# Fitting a nanobody to a bacterial glycosyl hydrolase

How do you grip a surface where oily side chains lie beside charges of both signs? Nonpolar groups need a close fit, while charged groups need partners to repay the water they lose. This is the problem posed by a site on a putative secreted glycosyl hydrolase protein from Gammaproteobacteria. Every structure and binding effect here is computed rather than measured.

The target sequence: MADYTEGLANANRFEPGIITAGQPTAAQLEAAQAQGVKTVVNLRSDGEMKDFDEAALVKKTGMNYVHIPVAGPNDINEANARLLDEALVPGALPALVHCGSANRVGALIAYRARFIQHKNDHESMGLGIVAGLDPDGSLLDAVAQKIG

The starting nanobody: EVQLVESGGGLVQPGGSLRLSCAASGRTSSIRFMAWYRQAPGKGRELVAGITRKQIGLYADSVKGRFTISRDNAKNTLYLQMNSLRPEDTAVYYCAATPRRRLSRGQLREGNYNYWGQGTLVTVSS

A model of the two together, with the target as the first chain:
Amino acid sequence: MADYTEGLANANRFEPGIITAGQPTAAQLEAAQAQGVKTVVNLRSDGEMKDFDEAALVKKTGMNYVHIPVAGPNDINEANARLLDEALVPGALPALVHCGSANRVGALIAYRARFIQHKNDHESMGLGIVAGLDPDGSLLDAVAQKIG
Amino acid sequence: EVQLVESGGGLVQPGGSLRLSCAASGRTSSIRFMAWYRQAPGKGRELVAGITRKQIGLYADSVKGRFTISRDNAKNTLYLQMNSLRPEDTAVYYCAATPRRRLSRGQLREGNYNYWGQGTLVTVSS
Repeated sequence: MADYTEGLANANRFEPGIITAGQPTAAQLEAAQAQGVKTVVNLRSDGEMKDFDEAALVKKTGMNYVHIPVAGPNDINEANARLLDEALVPGALPALVHCGSANRVGALIAYRARFIQHKNDHESMGLGIVAGLDPDGSLLDAVAQKIG
Repeated sequence: EVQLVESGGGLVQPGGSLRLSCAASGRTSSIRFMAWYRQAPGKGRELVAGITRKQIGLYADSVKGRFTISRDNAKNTLYLQMNSLRPEDTAVYYCAATPRRRLSRGQLREGNYNYWGQGTLVTVSS
């Protein structure tokens, strides 16, 4: 049987227990719960979401919901990286971490790898790209400057 | 179109080193990602390492710390430095490239690559 990530926008198996992706549908969030996901981390900003009340849906399913709004490069910072790191402790896994396209997810994961997990700049950027950071986008350039 | 030609394969003892090269020609300015894949007899192709135009390298867990991917954008050449080789590294190594901006469902899936070389054999044996 295909796992819940089939059809999920830009989905990546980033690490054991951590899926990164773009915006899931309501049905995909319900499938994630049915397959054992414990935590949903949403990086989309408040004004960005108009389609459905994701927080209410996730709460109804019993999964933990963590909202870390990232509107732009200034939100790729130590405070938000620590919130992400705390959301991904082993007891909270399996987790789904998403934004609109996974680009911001990848960016914050790169920052976390560099400054919370103390990995070097090259490995951190690689982890960001694996998690969905656009390798040719302006957000990659901004994160590379912060990390290096 | 883009043509990829690998070289540098050969026979090497366990613990040894080898450097693979991949010369790209044709419409190379469109290439965004390049990667090395390998295929052992009877198995599917698996990613070894990939690299962005901005020189950010990505590695399979099985080769981290032992292999280094690099590319020379001026010469349109991709390299793989392989150190501390093991018998399980024995495979045909393929160069791959793609013009795709985004590699949905994982940057590292082989289906995301449009251009492939012919392969070069690496044998790690006593």

Numbering runs sequentially along each chain, with no antibody scheme. Each mutant is made from the baseline, the best design so far, and compared with it.

## CDR3 and CDR2 at the polar contacts

The binder's S104, in CDR3, grazes target N10. What is the predicted effect of S104T on binding? Positive. The threonine brushes target A11 instead. So light a contact explains little, though the branched side chain may steady the loop. S104T enters the baseline.

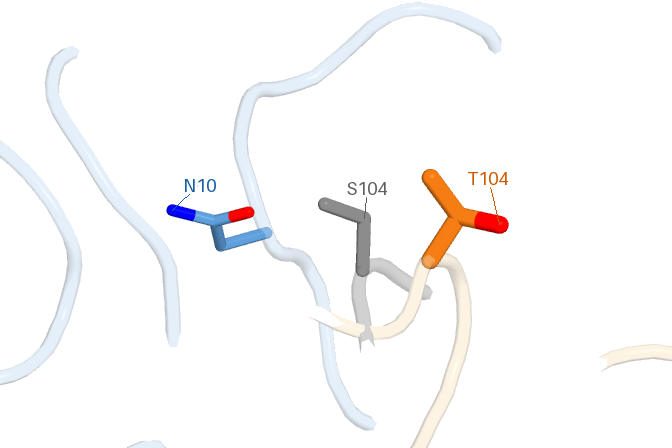
S104T beside target N10, with the old side chain gray, the new one orange and target residues blue. In every panel, a dashed line is a polar contact in that particular model; only those that persist from model to model count as bonds in the text.

In CDR2, R53 forms a salt bridge with target D136 in the starting model, but only skims it in this baseline. Would R53A make a stronger or a weaker candidate? Far weaker, the prediction suggests. The mutant cannot be placed reliably on the target. Losing a positive charge near the aspartate is a plausible cause, and R53 stays.

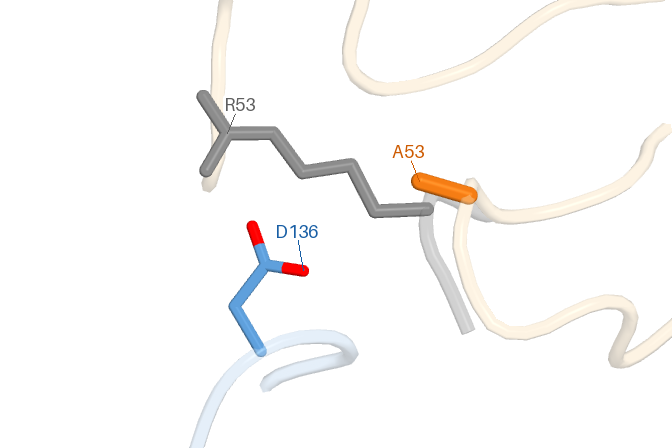
R53A and target D136.

Back in CDR3, G106 lightly touches target A11 and N12. Is G106D favourable or unfavourable for binding? Favourable, as modelled. The aspartate forms a salt bridge with target R13, which glycine cannot offer and which probably accounts for the gain. G106D is carried forward with S104T.

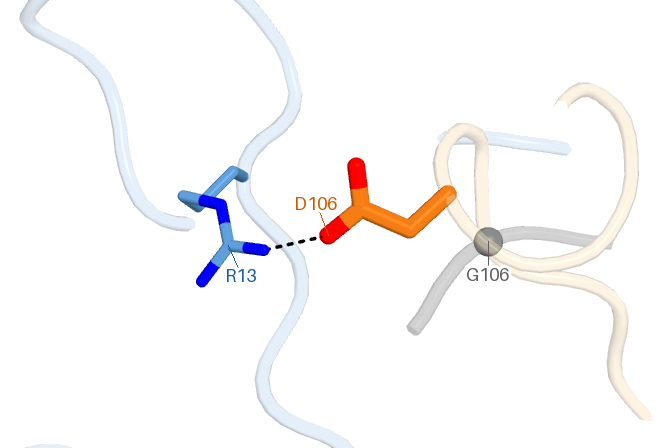
G106D near target R13, with the old binder laid onto the new pose.

The binder's T104 now rests against target N12. Is T104D likely to reinforce the interaction? No, it is predicted to undermine it severely. No trustworthy bound arrangement emerges, so there are no contacts to inspect. Perhaps a carboxylate sheds water here without finding a compensating partner. Threonine is retained.

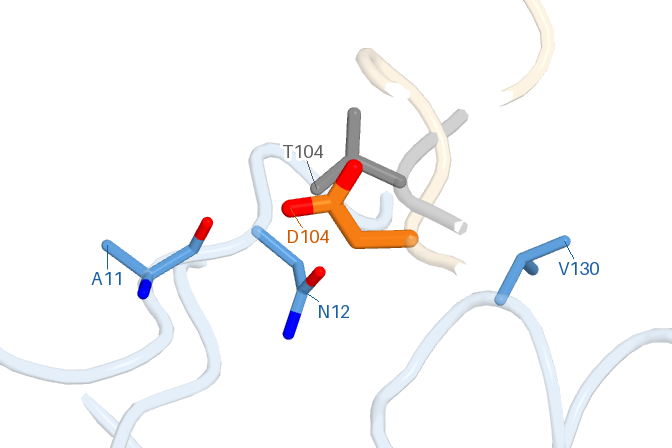
T104D with target A11, N12 and V130.

## The helix face and the acidic loop

L103 in CDR3 just reaches I129 and V130 on a target helix. So, L103I: good idea or bad idea? Good idea, as predicted affinity rises sharply. Isoleucine touches the same pair just as lightly, so the contacts do not explain the gain. Branching closer to the backbone may help shape the loop. L103I joins the baseline.

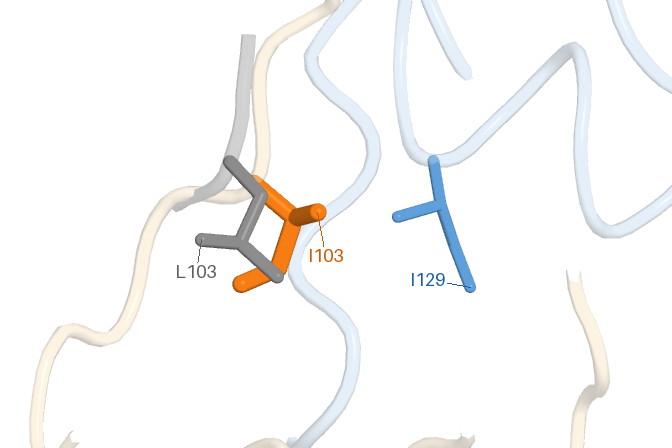
L103I next to target I129.

R32 in CDR1 makes a salt bridge with target D136. Does R32S do anything to binding at all? Not really, it is computed to be neutral. Serine hardly meets the aspartate. Elsewhere, binder L58 gains packing against target V130, while binder I56 and R101 lose theirs against target I129 and D134, respectively. The bridge seems dispensable, and the baseline is unchanged.

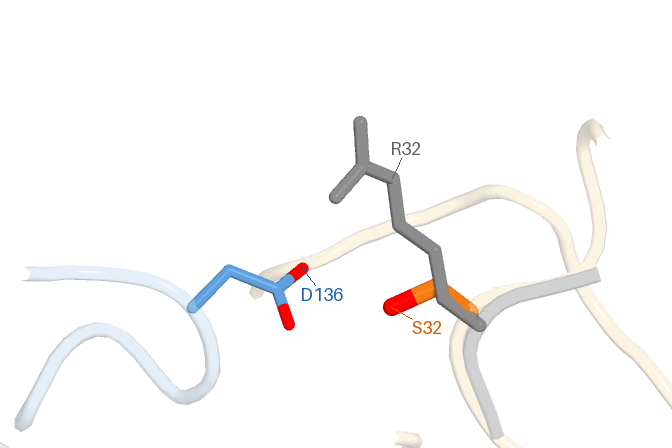
R32S beside target D136.

R101 in CDR3 lies against target D134 and pairs with its charge. What is the expected effect of R101K? Neutral. Lysine keeps the salt bridge without the packing, suggesting that either positive side chain can serve. The baseline keeps arginine.

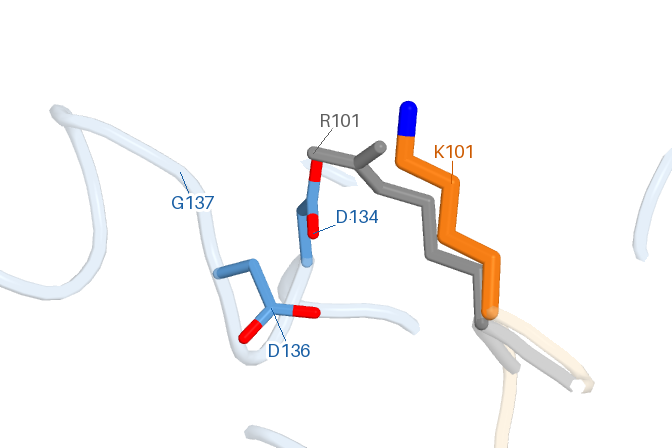
R101K with target D134, D136 and G137.

## CDR3 along the target strand

The binder's R109 sits near target R13, one positive charge beside another. Would the R109Y mutant be a stronger or a weaker candidate? Weaker, it seems from the modelling. Tyrosine finds no lasting contact, and binder R105 loses its packing against target F14 and V130. Disturbing the loop may cost more than relieving the repulsion saves, so R109 remains.

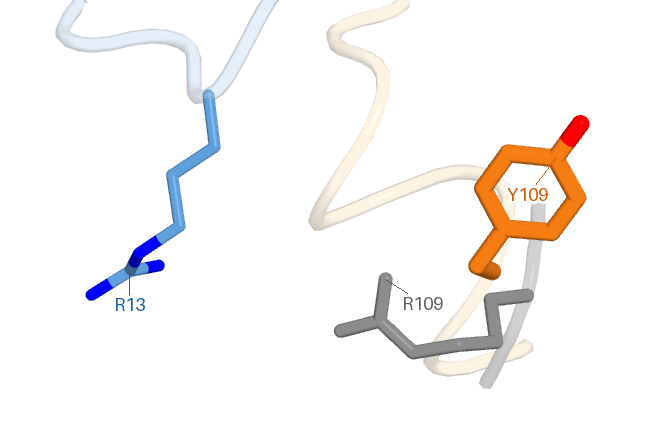
R109Y and target R13.

R105 itself hydrogen-bonds to the backbone of target F14 and leans on target F14 and V130. Is R105A favourable or unfavourable? Neither; the prediction looks neutral. The alanine's backbone hydrogen-bonds to target N12. Binder D106 adds backbone-mediated hydrogen bonds with target N12 and R13, and binder R102 shifts its packing from target N10 to D134. These adjustments may offset the missing side chain, but the substitution is not adopted.

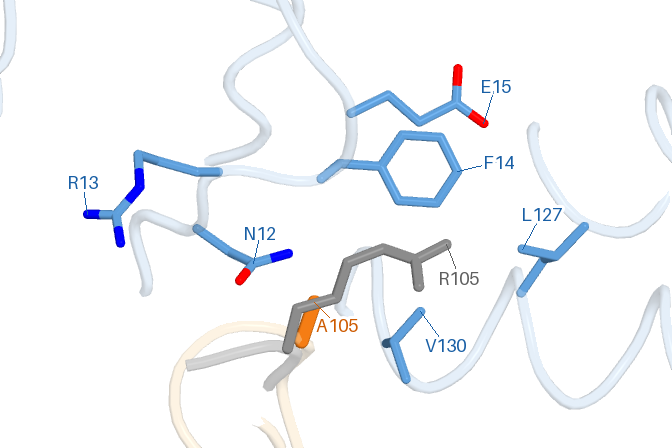
R105A among target N12, R13, F14 and V130.

Is R105V likely to reinforce the interaction, replacing that same arginine against target F14 and V130? No, predicted binding is left about as it is. Valine preserves both packing contacts, and its backbone hydrogen-bonds to target N12. Together with the alanine mutant, this suggests that the position needs neither length nor charge. The baseline stands.

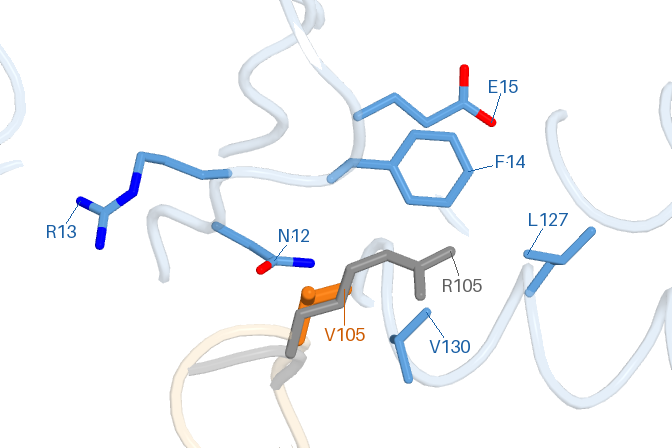
R105V among target N12, R13, F14 and V130.

## CDR1 at the acidic loop

Return to binder R32 and its salt bridge with target D136. Is R32G a good idea or a bad one? Neither, really, since computed binding holds steady. Glycine has no stable contact, but binder R101 picks up a bridge to target D136 while giving up its packing on target D134. Binder T52 and R102 gain packing on target I129 and D134, respectively. Other residues apparently cover the loss, and the baseline stays the same.

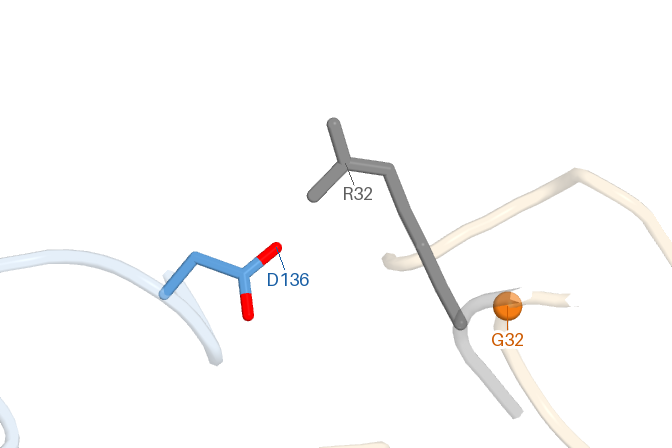
R32G beside target D136.

Does trading that same bridging arginine for an aromatic ring, R32Y, do anything to binding? Yes, it is predicted to weaken it. Tyrosine presses against target D136, and binder R101 loses its packing on target D134. Since serine and glycine are tolerated, an awkwardly placed ring is a likelier cause than the missing charge. The mutant is set aside.

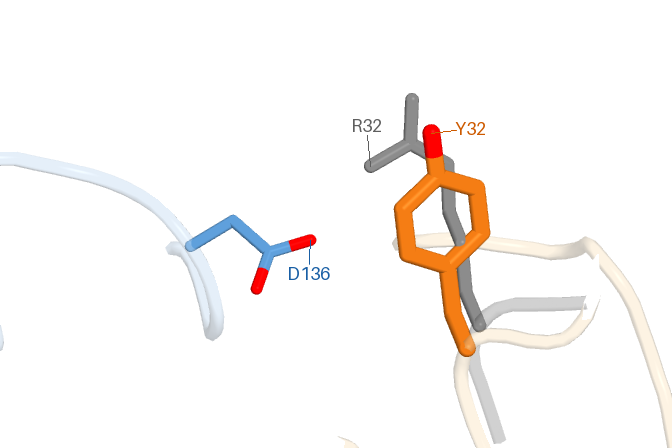
R32Y beside target D136.

## CDR3 at the edge of the helix

The binder's L108 makes only glancing contact with target V130. What effect is L108G predicted to have? Negative, and strongly so. Glycine holds no steady contact, and the surroundings rearrange: among other shifts, binder R105 loses its packing on target F14, and binder R102 moves from target N10 to D134. Leucine may brace CDR3 in a way that flexible glycine cannot, and it is kept.

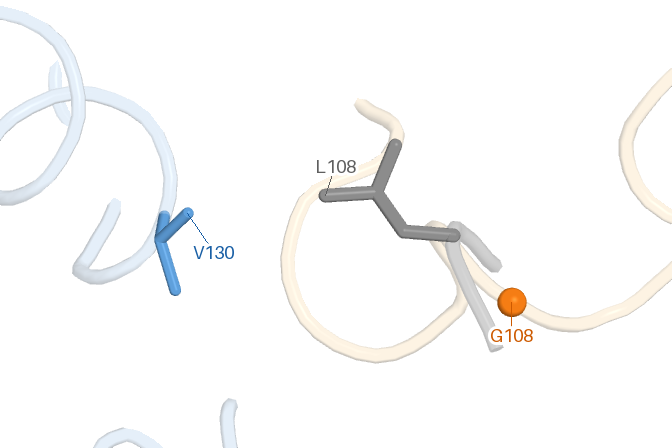
L108G and target V130.

Binder I103 likewise only brushes target I129 and V130. Would I103T give a stronger or a weaker candidate? Much weaker, by the prediction. Threonine makes no persistent contact, binder T104 loses its packing on target N12, and binder R105 loses its hydrogen bond to target F14. Threonine also branches near the backbone, so branching alone seems insufficient; isoleucine's nonpolar bulk probably matters too. I103 stays.

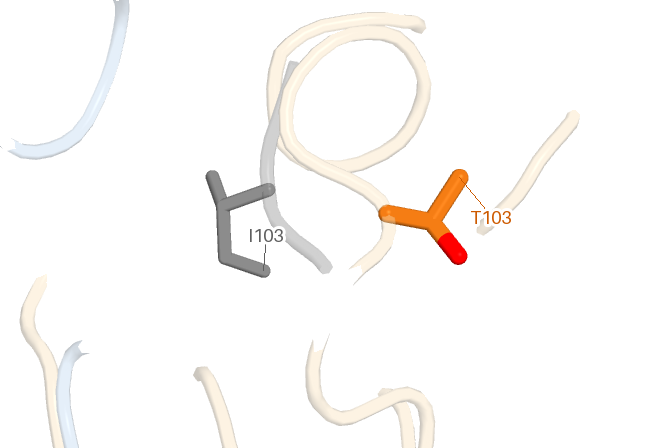
I103T, with the old binder laid onto the new pose.

## CDR1 and CDR2 facing the aspartates

R32N puts a neutral amide in place of the binder arginine paired with target D136. Is that favourable or unfavourable? Unfavourable, as computed. Asparagine finds no steady partner, and binder R53 loses its own bridge to target D136, although binder D106 gains packing on target R13. Losing both bridges may be what separates this mutant from the serine and glycine ones. R32 is retained.

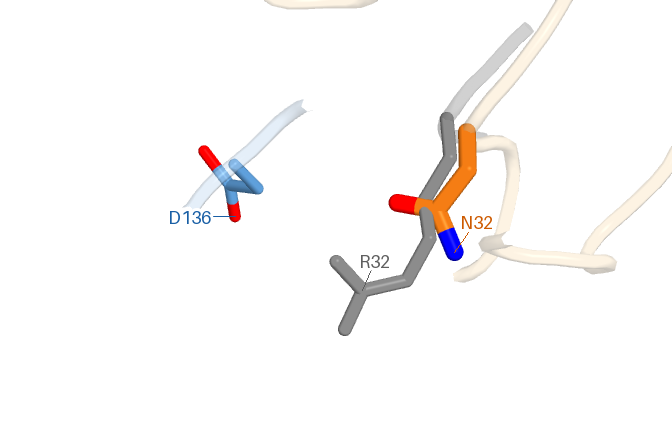
R32N beside target D136.

K54 in CDR2 lies against target D136 and forms a salt bridge with target D141. Is K54V likely to reinforce the interaction? No, it is expected to undermine it badly. Valine merely grazes target P135 and L140. A short nonpolar side chain presumably cannot replace lysine's reach and charge, so K54 stays.

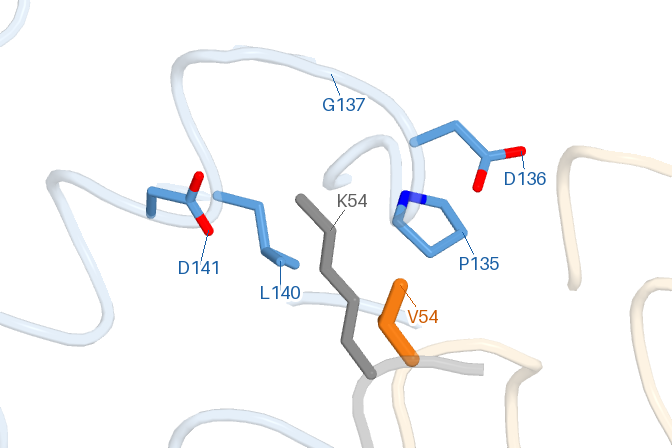
K54V with target P135, D136, L140 and D141.

## The whole interface

The best design is L103I+S104T+G106D. It ranks far above the start in predicted binding, and its interface is modelled with confidence.

Its sequence: EVQLVESGGGLVQPGGSLRLSCAASGRTSSIRFMAWYRQAPGKGRELVAGITRKQIGLYADSVKGRFTISRDNAKNTLYLQMNSLRPEDTAVYYCAATPRRRITRDQLREGNYNYWGQGTLVTVSS

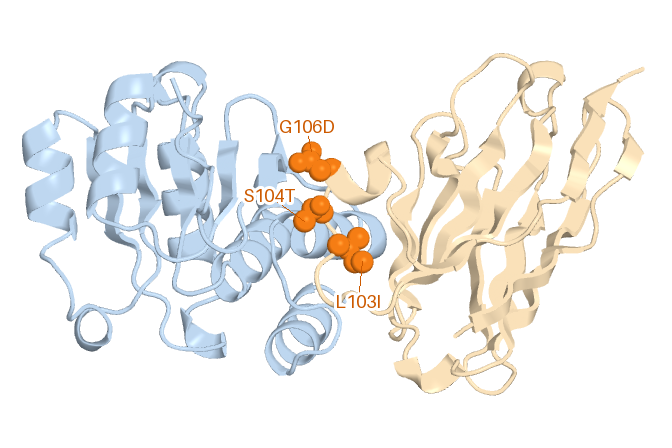
The final complex, with the target pale blue, the binder pale orange and the side chains that differ from the start as orange spheres.

What does this target want from a binder? The predictions favour long, positive side chains in CDR2, with R53 facing target D136 and K54 facing target D141. Nearby, binder I56 covers the nonpolar target residues M125, I129 and L140, though no substitution tests it. In CDR3, they favour aspartate at 106 opposite target R13, threonine at 104 against target N12, and the nonpolar I103 and L108, which matter more than their faint contacts imply.

Other binder positions look more forgiving: 101 accepts lysine, 105 accepts alanine or valine, and 32 accepts serine or glycine. The predictions argue against tyrosine or asparagine at 32, tyrosine at 109 and, above all, aspartate at 104, threonine at 103, glycine at 108 or short nonpolar replacements for R53 and K54.